Substitutions in a minibinder against a Bet v I/Major latex protein

The target was a Bet v I/Major latex protein domain-containing protein from Pentapetalae.

Target sequence: MGITTFTQEYSSSVAPSRMFKALIVDSRNLLPKLLPQFVKDVNVIQGDGEAGSIEQVNFNEDNPFKYLKHRIDVLDKDNLVCKYTMIEGDPLGDKLESIGYEVKFEATSDGGCLCKMTSNYNTIGEFDVKEEEVKEGRESGIAVYRVVESYLLENPQVYA

Starting binder sequence: MFSLQNILDAMLYKIFRNPDDEESKKKLKKLQPLMTILMRKGGFSDDEIEKVMKKVIKKMKKN

All structures and binding effects described here were computed, and none was measured.

The first mutant was D9N/L38E. In the binder's first helix, Asp9 hydrogen-bonded to the backbone of target Arg138, while Leu38, in its second helix, lay against target Leu35, Ala143 and Val144. Predicted binding was greatly reduced. The mutant could not be placed reliably, possibly because a carboxylate is costly to bury among nonpolar side chains.

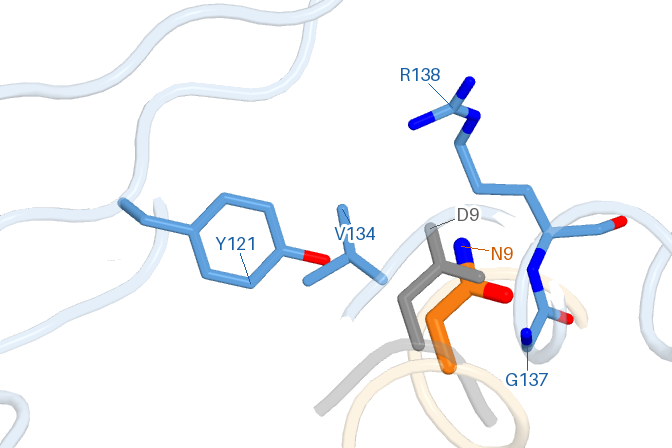
D9N near target Val134, Gly137 and Arg138, with the old side chain gray, the new one orange and target residues blue. Dashes in these pictures mark polar contacts in a single prediction; the description keeps to bonds found in a majority of the models.

D9L/K41Y again replaced Asp9, together with Lys41, a second-helix residue that hydrogen-bonded to the backbone of target Leu34. The calculation placed it far below the starting design. No dependable complex emerged, so crowding by leucine and loss of the lysine's bond both remained possible causes.

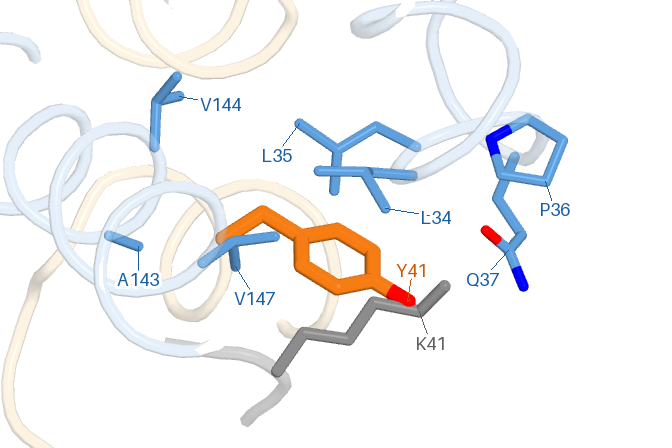
K41Y laid onto the earlier design's pose, near target Leu34, Leu35, Pro36 and Gln37.

D9Q/L12N changed Asp9 and Leu12, which rested against target Glu136 one turn farther along the helix. Modelled binding suffered. Gln9 still touched target Arg138 and hydrogen-bonded to target Gln8, but Asn12 made little contact. The loss of leucine's nonpolar surface may have outweighed the new bond.

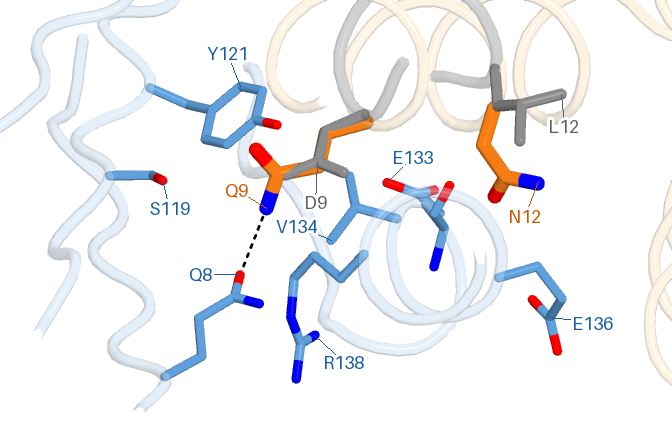
D9Q/L12N with target Gln8, Glu136 and Arg138.

L12V/F44I shortened Leu12 and replaced Phe44, a binder loop residue lying against target Ile142, Ala143 and Arg146. Predicted affinity decreased sharply. Val12 met target Gly137 instead of Glu136, and Ile44 only grazed target Ala143. The smaller, branched side chains probably could not cover the same stretch of target helix.

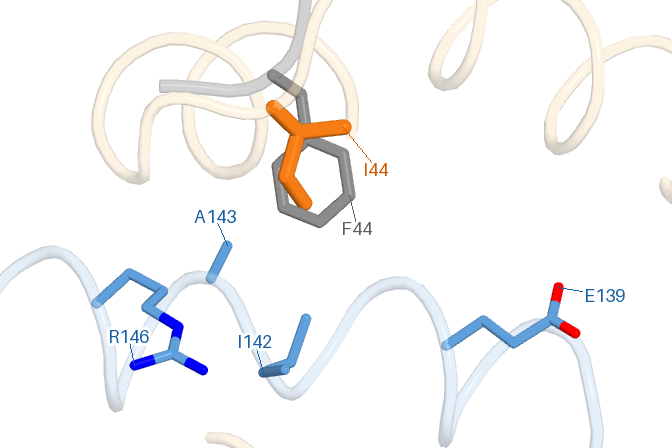
F44I beside target Ile142, Ala143 and Arg146.

K30H/I37M altered the second helix, where Lys30 touched target Pro64 and Ile37 touched target Gln37. Binding was predicted to be essentially unchanged, and the starting design was retained. Each new residue kept its predecessor's partner, suggesting that these contacts tolerated some variety in shape and chemistry.

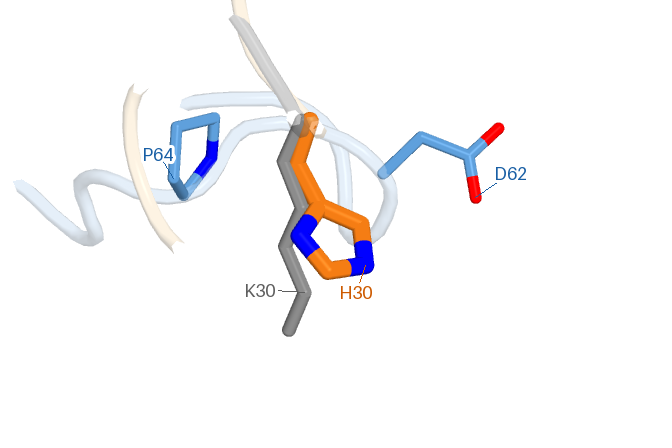
K30H beside target Asp62 and Pro64.

F16H/G42S replaced Phe16, which met target Glu133 from the first helix, and Gly42, which brushed target Ala143, Arg146 and Val147 from the end of the second. This mutant was computed to fall far below the starting design. Its placement was uncertain, but glycine has no side chain, and even serine might have obstructed a close approach between helices.

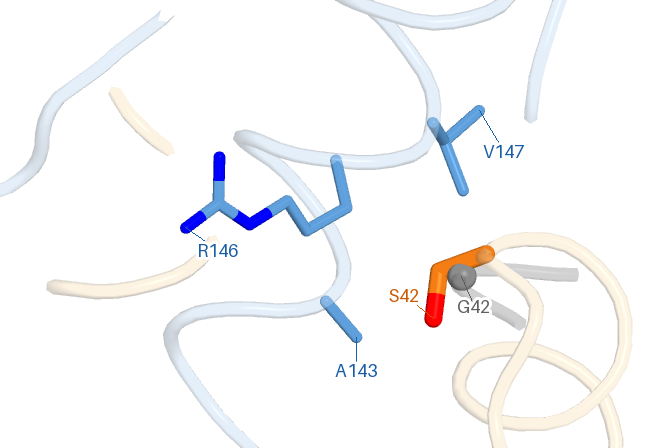
G42S with target Ala143, Arg146 and Val147.

L38Q/F44R changed the binder's Leu38 and Phe44, which both contacted the target around Ala143. Predicted binding suffered badly, and no trustworthy arrangement was found. An amide and a charged group were probably poor replacements on this largely nonpolar patch, and the arginine may also have been repelled by target Arg146.

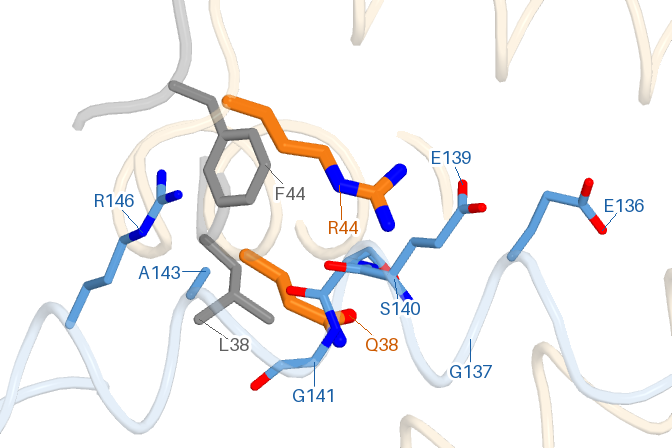
L38Q/F44R laid onto the earlier design's pose, near target Ser140, Ala143 and Arg146.

D9A/F44Y removed the Asp9 carboxylate beside target Arg138 and added a hydroxyl to the Phe44 ring beside target Ile142, Ala143 and Arg146. Predicted affinity increased, making this the best design so far, and both substitutions were carried forward. Ala9 fitted against target Gly137 and Arg138, while Tyr44 kept the contacts with target Ala143 and Arg146. Alanine is small and favors helices, and tyrosine preserves an aromatic face, so either could have contributed.

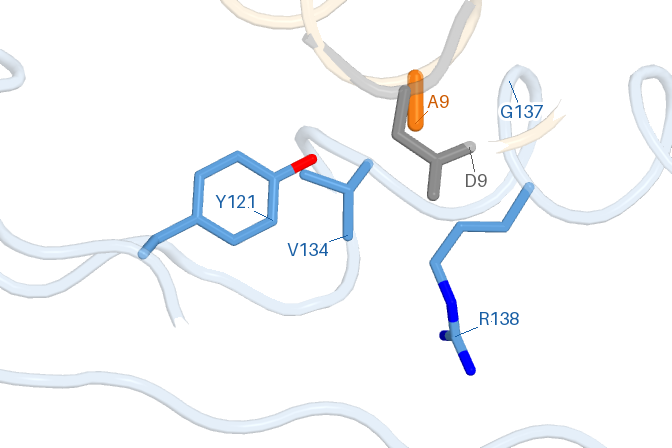
D9A with target Val134, Gly137 and Arg138.

A10Q/L38R enlarged Ala10, a first-helix residue in light contact with target Met86, Pro91, Ile99 and Tyr121, and replaced Leu38 beside target Leu35, Ala143 and Val144. Computed binding was greatly reduced, with no reliable complex. The mutant bearing a positive charge at position 38 thus fared poorly, like those with a negative or neutral polar group, consistent with a need for hydrocarbon there.

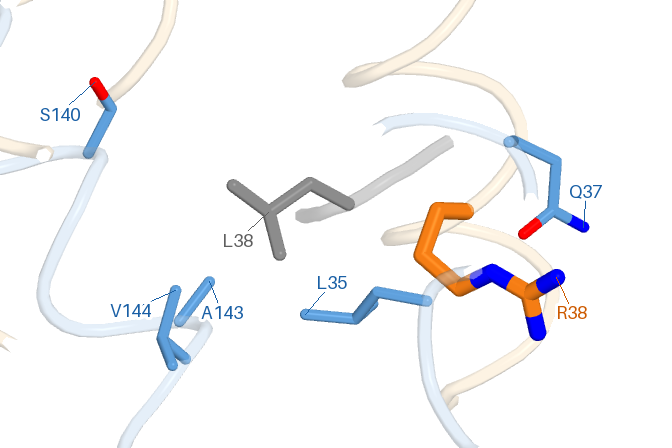
L38R laid onto the earlier design's pose, near target Leu35, Ala143 and Val144.

N6T/Y44Q replaced Asn6, which hydrogen-bonded to target Tyr84 and touched target Tyr101 from the first helix, and Tyr44, beside target Ala143 and Arg146. The prediction placed it below the best design so far. Thr6 kept the Tyr101 contact but lost the hydrogen bond, and Gln44 scarcely reached the target. Either loss could explain the decline.

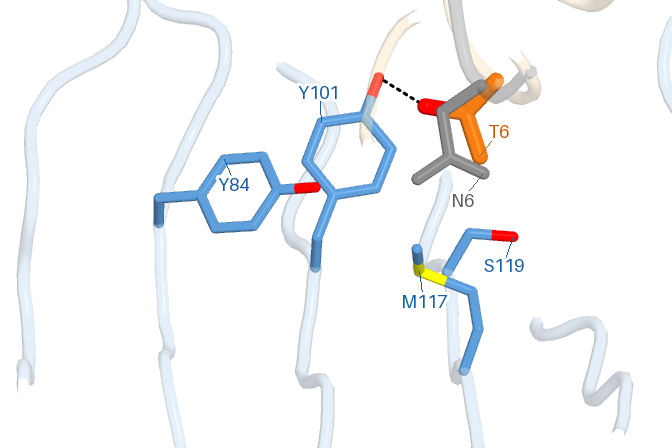
N6T with target Tyr84, Tyr101, Met117 and Ser119.

L12K/K41M changed Leu12, now only skimming target Glu133, Glu136 and Gly137, and Lys41, which hydrogen-bonded to target Gln37 and the backbone of target Leu34. Modelled binding suffered severely. The complex was too uncertain to interpret, although methionine could not have donated the lysine's hydrogen bonds. Any attraction between Lys12 and the target glutamates was apparently insufficient.

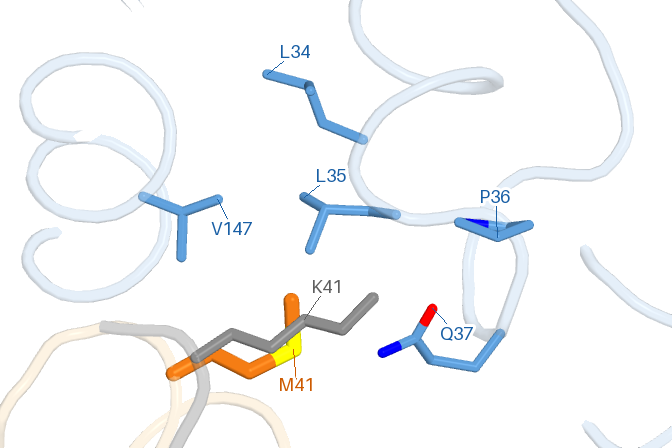
K41M near target Leu34, Pro36 and Gln37.

M1K/F2M altered the binder's amino-terminal loop. Met1 lay among target Ile24, Ile72, Leu75 and Cys82, and the Phe2 backbone hydrogen-bonded to target Ser27. Predicted affinity roughly matched the best design so far, and the pair was not kept. Lys1 retained most of the nonpolar contacts and formed a salt bridge with target Glu55, but approached the like charge of target Arg28; Met2 touched target Leu23. Gains and costs may have cancelled.

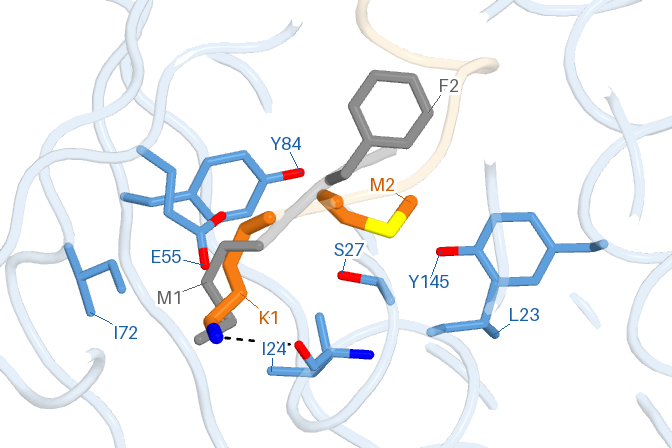
M1K/F2M with target Leu23, Ile24, Glu55 and Ile72.

F2H/L4V replaced Phe2 again, along with Leu4, which met target Phe38 and Val144 at the start of the first helix. Expected binding was about the same, and neither substitution was adopted. His2 touched target Val57 and hydrogen-bonded to target His70, while Val4 kept both partners and added target Leu31 and Leu35. This region seemed accommodating, though the added contacts brought no evident advantage.

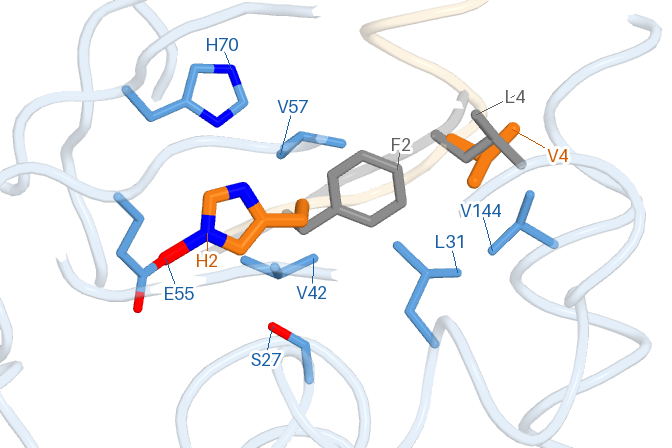
F2H/L4V with target Leu31, Val57, His70 and Val144.

G43I/Y44L changed the loop after the second helix, where Gly43 grazed target Arg146 and Tyr44 lay against target Ala143 and Arg146. The calculation put it far below the best design so far and gave no credible placement. Isoleucine may have strained a turn suited to glycine, and leucine lacked the flat ring of tyrosine.

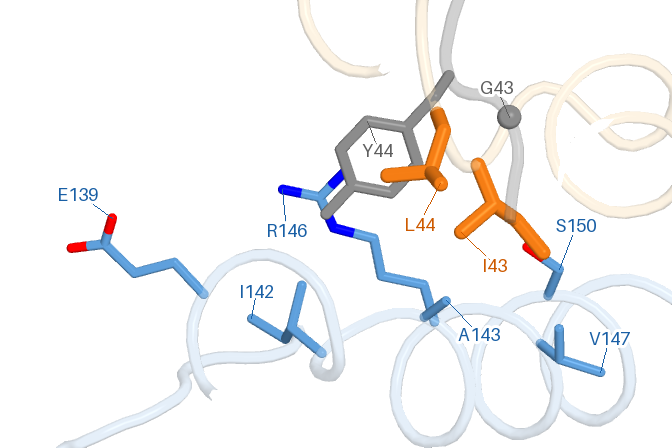
G43I/Y44L near target Ile142, Ala143 and Arg146.

N6Q/Y44Q lengthened Asn6, the partner of target Tyr84 and Tyr101, and again removed the ring beside target Ala143 and Arg146. Predicted binding suffered. Gln6 preserved the hydrogen bond and the Tyr101 contact and also reached target Met117, whereas Gln44 again made little contact. Both mutants containing Y44Q had declined, with or without the bond at position 6, which suggested the missing ring as a shared cause.

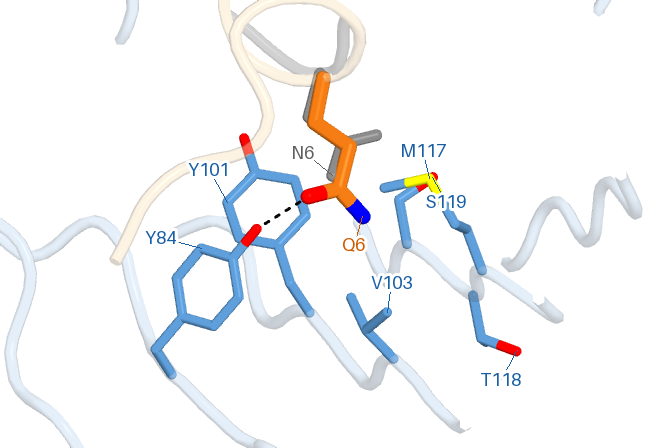
N6Q with target Tyr84, Tyr101 and Met117.

G42S/K59I replaced Gly42, whose backbone now hydrogen-bonded to target Arg146, and Lys59 in the third helix, which bonded to the backbone of target Glu132 and formed a salt bridge with target Glu136. Computed affinity decreased greatly, and the binding geometry was unresolved. Serine may again have crowded the interface, but isoleucine also removed a charge suited to this acidic surface.

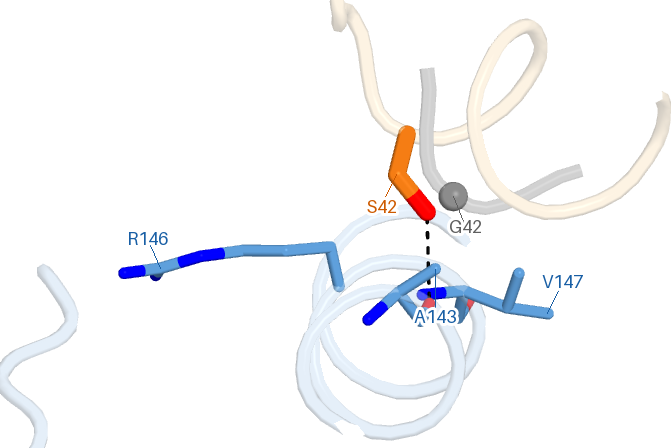
G42S beside target Ala143, Arg146 and Val147.

K14L/G42L changed the same glycine and Lys14, a first-helix residue that touched target Phe65, Pro91 and Gly93 and hydrogen-bonded to the backbone of target Asp90. Predicted binding was much reduced, and no contacts could be assigned with confidence. Every mutant with a side chain at position 42 had fared badly, suggesting a lack of room, although each carried a second substitution.

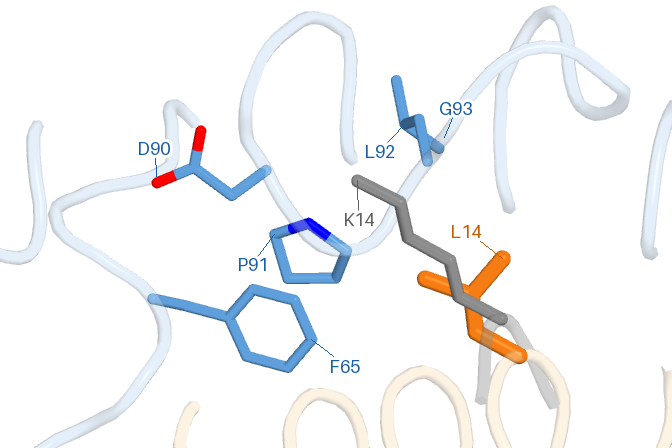
K14L near target Phe65, Asp90, Pro91 and Gly93.

L8F/K14Y put aromatic rings into the first helix in place of Leu8, which touched target Ser140, and Lys14, the partner of target Asp90. The prediction placed it about level with the best design so far, which was retained. Phe8 met target Phe38 and Gly137, and Tyr14 stayed against target Phe65 and Gly93 without the hydrogen bond. That bond was perhaps dispensable, or else offset by the new packing.

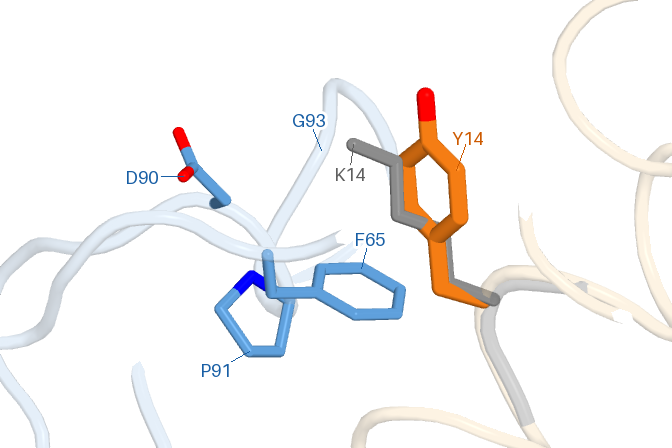
K14Y with target Phe65, Asp90, Pro91 and Gly93.

S3N/N6D changed Ser3, an amino-terminal loop residue in faint contact with target Tyr84 and Tyr145, and Asn6, which bonded to target Tyr84 and touched target Tyr101. Predicted binding improved, and both substitutions were kept. Asn3 now lay against target Tyr84 and Tyr101, hydrogen-bonding to the former through its own backbone. Asp6 touched target Ile99, hydrogen-bonded to target Ser119 and Tyr121, and formed a salt bridge with target Arg138. The two may have cooperated, with Asn3 taking over the old partners while the carboxylate found complementary new ones.

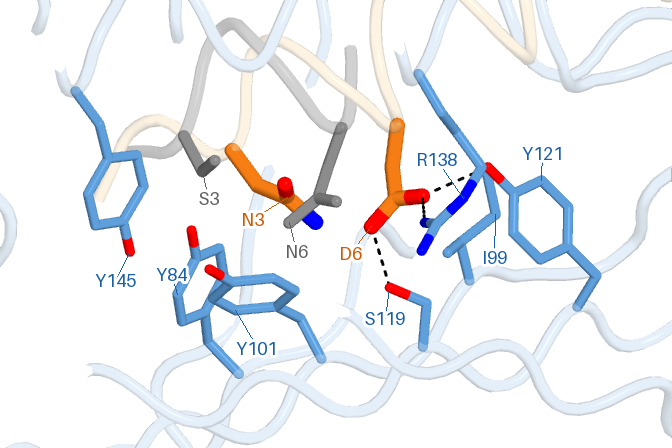
S3N/N6D with target Tyr84, Tyr101, Ser119, Tyr121 and Arg138.

The best design overall carried S3N/N6D/D9A/F44Y. It was predicted to bind far better than the starting design, and its interface was modelled with confidence.

Final binder sequence: MFNLQDILAAMLYKIFRNPDDEESKKKLKKLQPLMTILMRKGGYSDDEIEKVMKKVIKKMKKN

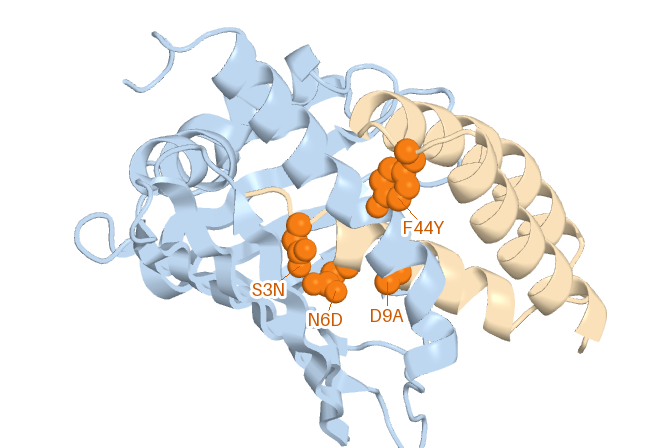
The whole final complex, with the target pale blue, the binder pale orange and the side chains of S3N/N6D/D9A/F44Y as orange spheres.

Because substitutions came in pairs, the preferences of single positions remained inferences. In and just before the binder's first helix, the predictions favored asparagine at position 3 against target Tyr84 and Tyr101, aspartate at 6 facing target Ser119, Tyr121 and Arg138, and a small alanine at 9 beside target Gly137. Farther along, they favored nonpolar leucine at 38, glycine at 42 and an aromatic ring at 44, all near the target helix bearing Ala143 and Arg146. They also supported keeping binder Leu12, Phe16 and Gly43, and the hydrogen-bonding lysines at 41 and 59.

Binder positions 1, 2, 4, 8, 30 and 37 accepted the alternatives tried without predicted gain, as position 14 did tyrosine. The predictions disfavored designs with polar or charged residues at 38, any side chain at 42, a nonaromatic residue at 44, or a shorter or polar replacement for leucine at 12.